# Substitutions in a minibinder against a PilZ domain protein

The target was a PilZ domain-containing protein from Pseudomonadota.

Target sequence: MPSPERRQGTRKPLKYTAMLAHTAGHRLCTLRELSLSGAMLDVGWGALTHDAPVRLMVDLPVDSGVRGYTLSATVARVTTSGTALRFADLDAETLLALSQFLRTH

Starting binder sequence: NMEEEAERLIREALRAFDEDPSEEAVDRILMRFLRRVQRLILRRRAAREAEEEEEDYERREQQEEEDENFQERAFERLVRLIRRRRRARQ

Computed backbone of the complex, before any changes:
Amino acid sequence: MPSPERRQGTRKPLKYTAMLAHTAGHRLCTLRELSLSGAMLDVGWGALTHDAPVRLMVDLPVDSGVRGYTLSATVARVTTSGTALRFADLDAETLLALSQFLRTH
Amino acid sequence: NMEEEAERLIREALRAFDEDPSEEAVDRILMRFLRRVQRLILRRRAAREAEEEEEDYERREQQEEEDENFQERAFERLVRLIRRRRRARQ
């Protein structure tokens, strides 16, 4: 099966703190899953709706320590168990940092 | 103790907000605050582990939950204070 990928070595279960920025405000959230294309957050925020633009702000470990990244995204799904985000327009540095993080965590 | 540390960090964040109240700066201020609170939590955990004998998994999960609640309360407090301060400037 050449689509190994589906699973994604690209998805990791997490308990990682991040901040979600939206026009309605800023909220602390927990990353439950992270991949190169999106994230699952442990937050049921009533102001978030499908397709809403958000910024996910998170520190990721890199070779020189910890570095902050802002991940532009849209809300893909809001459920009672969490919120799914779809990333958009991530630059190469961010994709590299995510890739390295996902391979080691 | 942890509450006193959080209040100090909140005061520092509010001073940073007063120096640059732009929306872009608020993102940076909040992320810096979160990093510093995380460092406090990690120092507390290390100190506790040094004092306590090996405990079971249940104790560690309880500590993690307490830390998450502390972090959430401190973060929400700072967000409310920034919002109030922004309104006062208008």

All structures and effects on binding described here came from a structure prediction model, and none was measured in a laboratory.

## Trial 1

D27->F + M31->H made the binder far less likely to bind, by the model, than the starting design, which served as the first baseline. Both positions lay on binder helix 2. D27 had formed a hydrogen bond with target H26 and a salt bridge with target R55, and had rested against target M57. Binder M31 had packed against target M19, M57 and V58.

The variant could not be placed confidently on the target. Phenylalanine removed a charged group, while histidine brought polarity to a hydrophobic patch, so either could have been responsible.

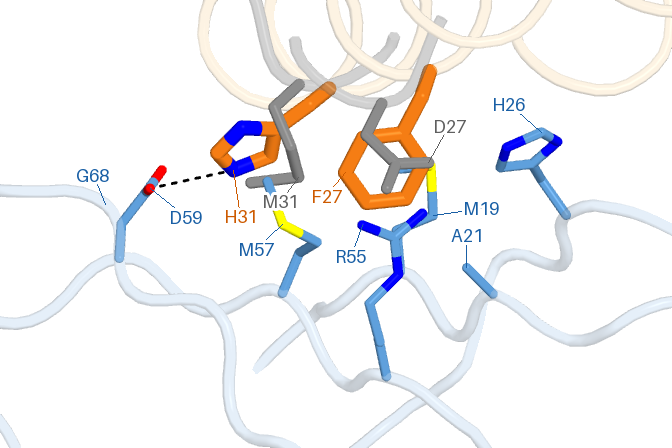
D27->F + M31->H near target M19, H26, R55 and M57, with old side chains in gray, new ones in orange and target residues in blue. Dashes in these pictures mark polar contacts in a single prediction; the description keeps to bonds found in a majority of the models.

## Trial 2

With R36->G + Q63->Y, computed binding went up sharply, and this variant became the baseline. Neither binder position, 36 on helix 2 or 63 on helix 3, made a lasting contact with the target before or after. The contacts therefore did not explain the gain, and neither substitution could be credited alone.

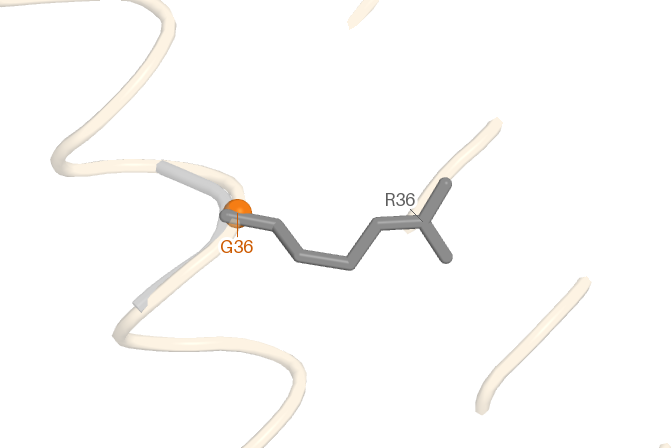
R36->G, with the old binder superimposed on the new pose and no target residue near enough to draw.

## Trial 3

R35->Y + Q38->M sent computed binding far down. On binder helix 2, R35 had formed a salt bridge with target D59, and Q38 had lain against target L14. The model found no reliable placement for the variant. Tyrosine could not supply the positive charge that had suited the target's aspartate, a plausible cause, although the methionine may also have contributed.

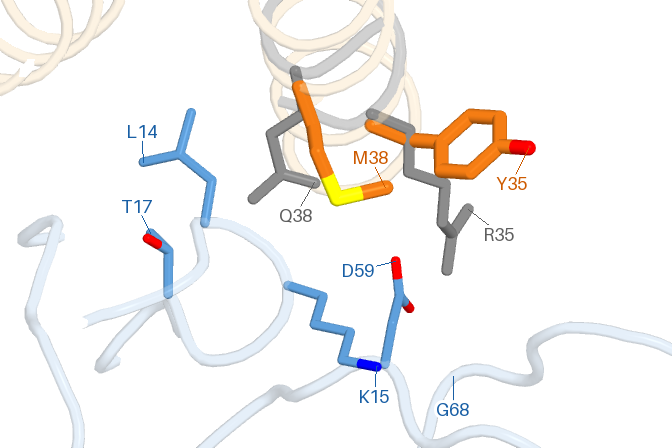
R35->Y + Q38->M, overlaid on the earlier pose near target L14, K15, T17 and D59.

## Trial 4

The binder carrying F75->D + R83->E was much less likely to bind, by the model. On binder helix 3, F75 had nestled among target M19, H26, R27 and L28, whereas R83 had only grazed target A24. After the change, the binder's position was uncertain. Exchanging a large, well-packed ring for a small charged group seemed the likelier cause, since burying a carboxylate is costly.

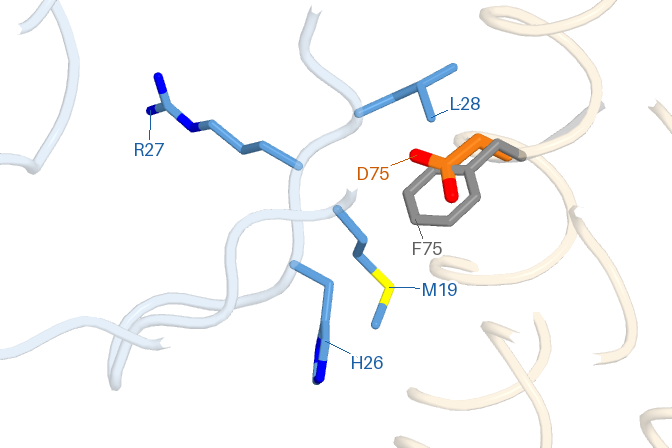
F75->D, overlaid on the earlier pose beside target M19, H26, R27 and L28.

## Trial 5

Computed binding went down steeply with D27->F + E55->R. Binder E55 sat in a loop without a stable target contact, while binder D27 had engaged target H26, R55 and M57. No convincing complex emerged. The same phenylalanine had now fared badly alongside two different substitutions, suggesting that hydrophobic bulk could not replace the aspartate's hydrogen bond and salt bridge.

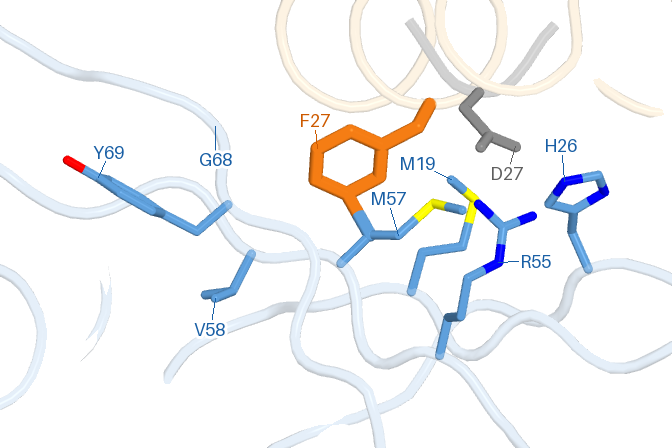
D27->F among target residues including H26, R55 and M57.

## Trial 6

V26->R + R45->K left the design far less likely to bind, by the model. On binder helix 2, V26 had just brushed target H26, and the arginine packed against it more fully. Farther along that helix, K45 lost the faint contact that R45 had made with target L14. These small shifts did not readily explain so large a drop, but they showed that a fuller contact need not mean a better design.

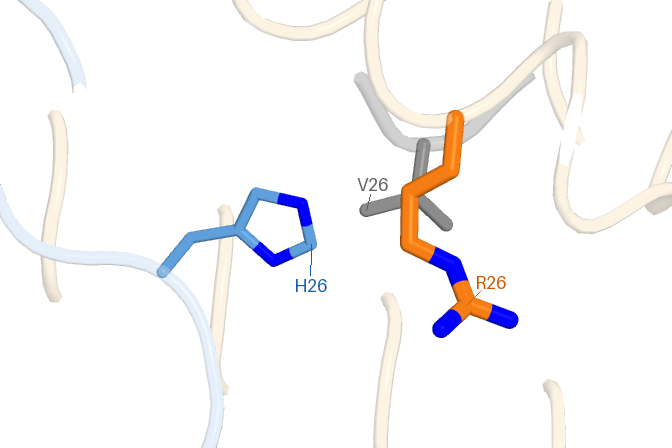
V26->R beside target H26.

## Trial 7

After D27->Q + E53->Q, computed binding went down by a wide margin. Binder E53, in a loop, had made no regular contact with the target, and the variant had no dependable pose. At binder position 27, glutamine could in principle still form a hydrogen bond with target H26, but it was longer than aspartate and lacked the charge to pair with target R55. Polarity alone appeared insufficient there.

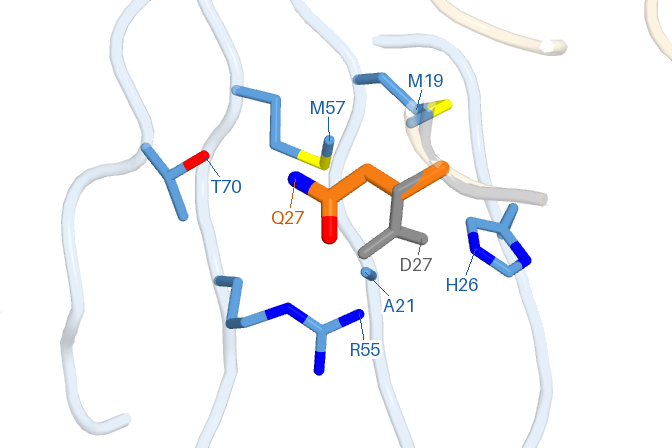
D27->Q, superimposed on the earlier pose near target H26, R55 and M57.

## Trial 8

By the model, L30->E + Q38->E made the design much less likely to bind. On binder helix 2, L30 had packed against target M19 and H26, and Q38 against target L14. The model could no longer settle on a bound arrangement. Both substitutions put negative charge against largely nonpolar surfaces, which probably offered little compensation for the water each glutamate would have to shed.

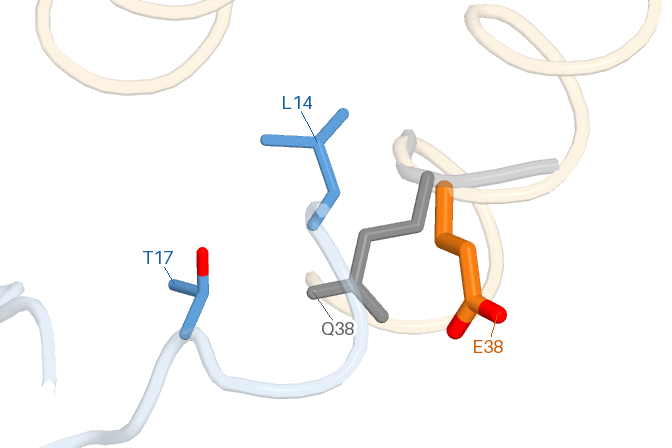
Q38->E, placed on the earlier pose beside target L14 and T17.

## Trial 9

Computed binding went up with E54->G + E72->Q, and both substitutions joined the baseline. On binder helix 3, E72 had been only skimming target L28, whereas Q72 packed against it. A neutral amide of similar size may have been easier to hold next to leucine than a carboxylate. Binder loop position 54 had no persistent target contact in either form, though an indirect effect of glycine remained possible.

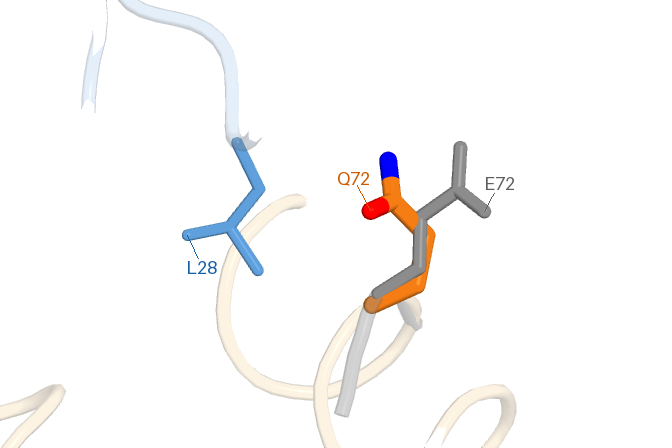
E72->Q next to target L28.

## Trial 10

With Q38->K + E68->D, the design was less likely to bind, by the model. E68, on binder helix 3, had formed a salt bridge with target K15, which D68 did not retain. Aspartate kept the charge but was one methylene shorter, so it may have lacked the reach. On binder helix 2, K38 also lost the light touch that Q38 had made with target T17 in this baseline.

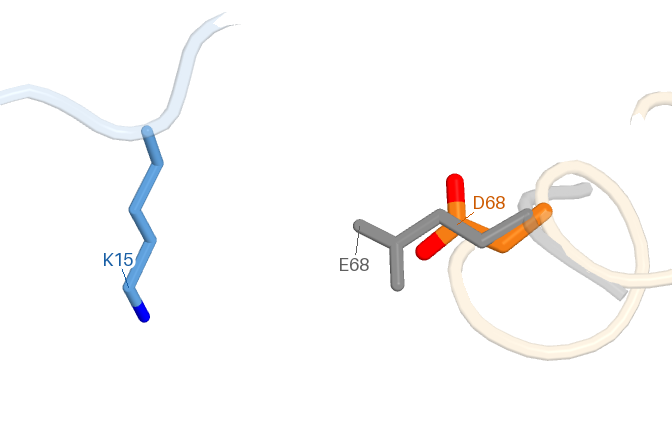
E68->D with target K15.

## Trial 11

V26->Q + Q72->F brought computed binding down sharply. Binder Q26 grazed target H26, much as valine had. Binder F72 made only marginal contact with target L28, against which the glutamine had packed. The ring may have fitted poorly despite its hydrophobicity. However, both trials that replaced binder V26 had ended in large drops, so losing the valine was also a possible cause.

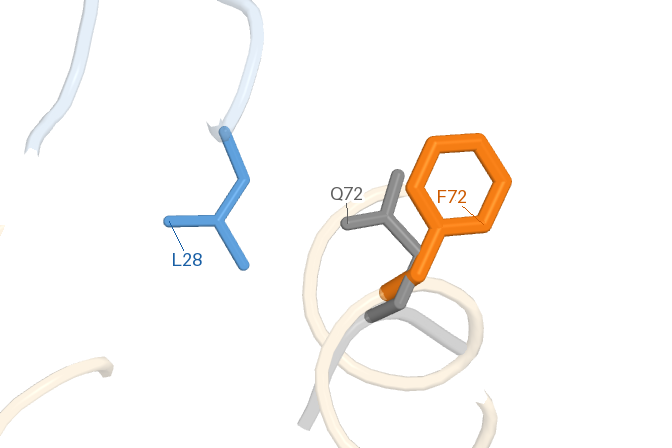
Q72->F beside target L28.

## Trial 12

L34->I + D56->S made the design more likely to bind, by the model, and the pair was carried into the baseline. On binder helix 2, L34 had packed against target T17 and L28, whereas I34 lay against target M19 and L28. Isoleucine, branching closer to the backbone, may have fitted this hydrophobic pair better at the same size. Binder loop position 56 made no consistent target contact either way, but its share of the gain was not tested separately.

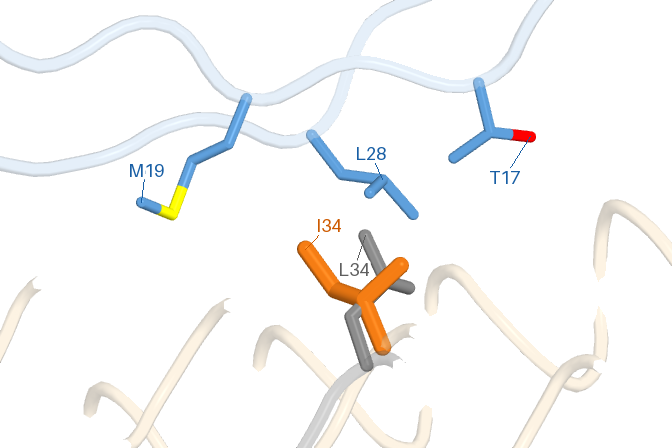
L34->I among target T17, M19 and L28.

## Trial 13

Computed binding stayed about level with E5->D + R11->E, and the baseline was kept. Both positions lay on binder helix 1, and neither engaged the target before or after. That lack of contact probably explained why even a charge reversal was tolerated.

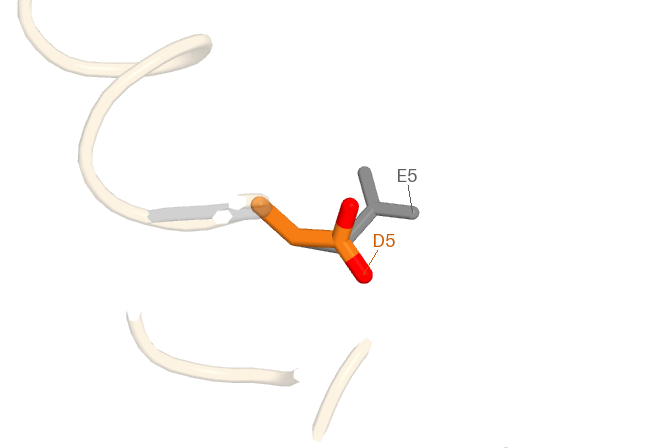
E5->D, with no target residue close enough to show.

## Trial 14

The R44->Q + N69->A variant was about as likely to bind as the baseline, by the model, and was not adopted. These positions belonged to binder helices 2 and 3, which carried the interface, yet neither old nor new side chains held a target contact. Lying on a binding helix did not by itself seem to make a residue important.

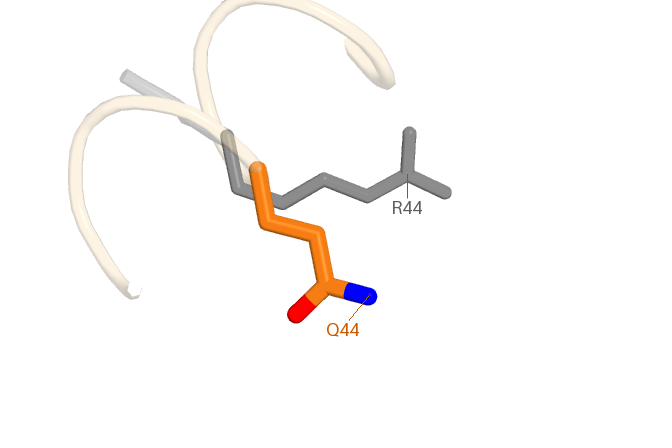
R44->Q, with no target residue within drawing distance.

## Trial 15

With D27->N + L30->A, computed binding went far down. Binder D27 had engaged target H26, R55 and M57, while binder L30 had covered target M19 and H26. The variant could not be positioned with confidence. Asparagine preserved aspartate's shape but not its charge, and alanine removed most of leucine's packing surface. Either loss could have undermined this stretch of helix 2.

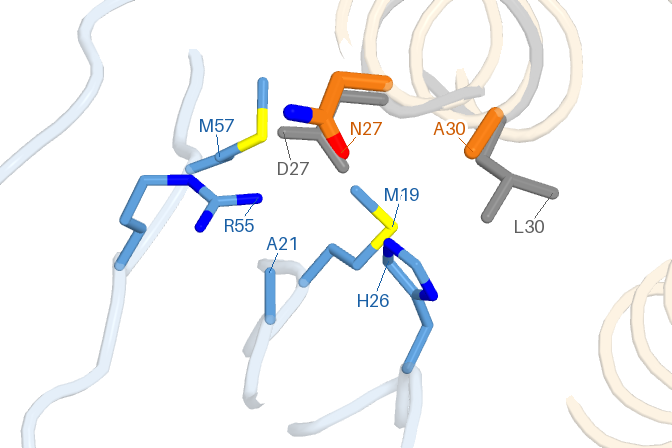
D27->N + L30->A, overlaid on the earlier pose near target M19, H26, R55 and M57.

## Trial 16

A46->E + R83->E left computed binding essentially unchanged, so the baseline stood. Neither binder position, 46 on helix 2 or 83 on helix 3, had a sustained target contact in either design. The tolerance of R83->E here, although in a later baseline, supported the inference that F75->D had driven the loss in trial 4.

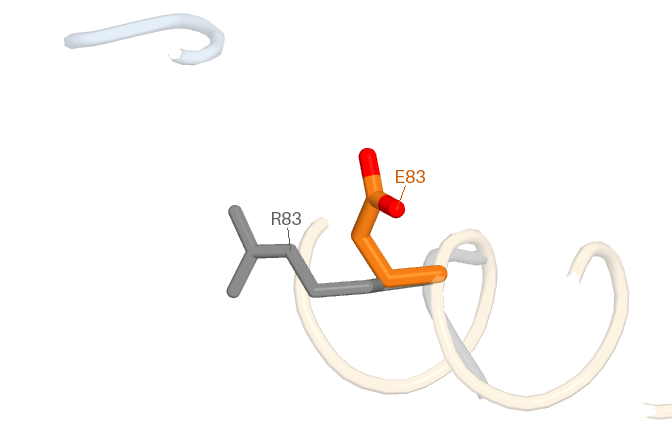
R83->E, with no target residue near enough to appear.

## Trial 17

By the model, L42->A + A47->E made the binder neither much more nor much less likely to bind, and the pair was not carried forward. Both sites on binder helix 2 lacked stable target contacts before and after. Trimming a leucine appeared to cost little when it was not packed against the target.

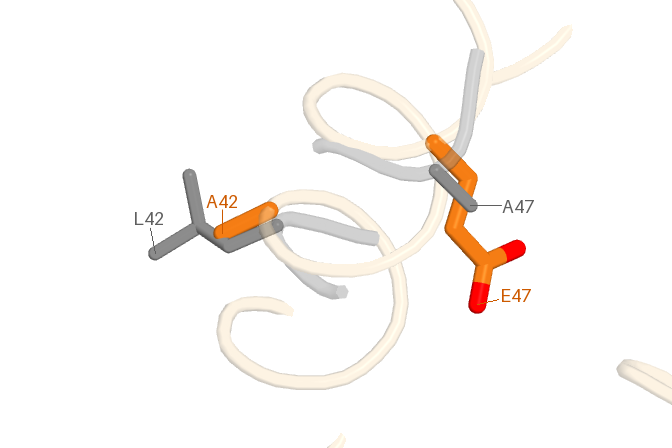
L42->A + A47->E, with no target residue in drawing range.

## Trial 18

Computed binding went down greatly with R35->E + Y57->H. Binder R35 had packed against target D59 and formed a salt bridge with it. The variant adopted a different pose, in which E35 lay against target R103. Binder position 57, on helix 3, had no steady partner in either pose. Repulsion between the new glutamate and target D59 may have disfavored the original arrangement, consistent with the drop when the same arginine was removed in trial 3.

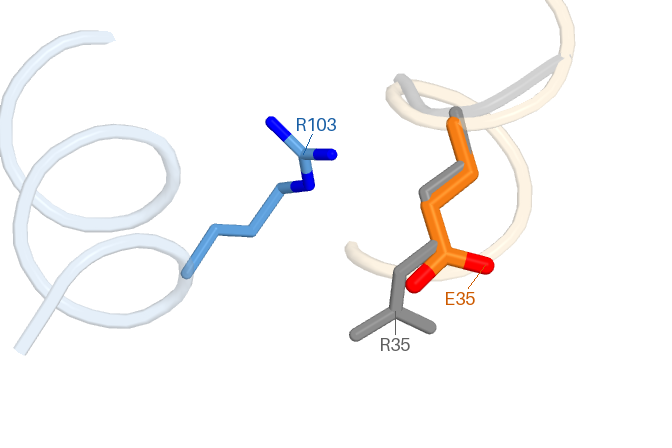
R35->E near target R103, with the old binder superimposed on the new pose.

## The final design and what the target favored

The best design was the baseline from trial 12, which carried R36->G + E54->G + D56->S + Q63->Y + E72->Q + L34->I. By the model, it was far more likely to bind than the starting design, and its interface was predicted with confidence.

Final binder sequence: NMEEEAERLIREALRAFDEDPSEEAVDRILMRFIRGVQRLILRRRAAREAEEEGESYERREQYEEEDENFQQRAFERLVRLIRRRRRARQ

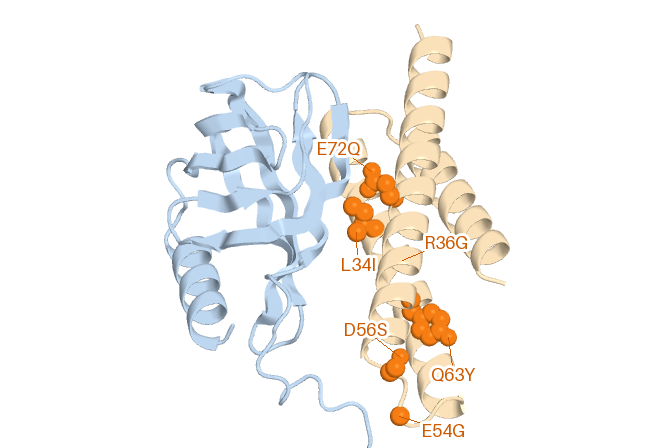
The whole final complex, with the target in pale blue, the binder in pale orange and side chains that differ from the start as orange spheres.

The predictions favored a hydrophobic center on binder helices 2 and 3, where L30, M31, I34 and F75 all met target M19. Binder M31 also reached target M57, while binder I34 and F75 covered target L28. The neutral amides of binder Q71 and Q72 packed against that same leucine.

Around this center, the predictions favored complementary charges: binder D27 paired with target R55 and hydrogen-bonded to target H26, binder R35 paired with target D59, and binder E68 reached target K15. Because substitutions came in pairs, these individual preferences remained inferences.

The changes to avoid, by the model, were replacing the aspartate at binder position 27, removing the positive charge at 35, shortening the side chain at 30 or 68, and putting polar or charged groups at 30, 31 or 75. Variants that replaced binder V26 or Q38, or placed phenylalanine at 72, also fared worse. Positions without target contacts were often tolerant, although the large computed gain in trial 2 showed that they could still matter.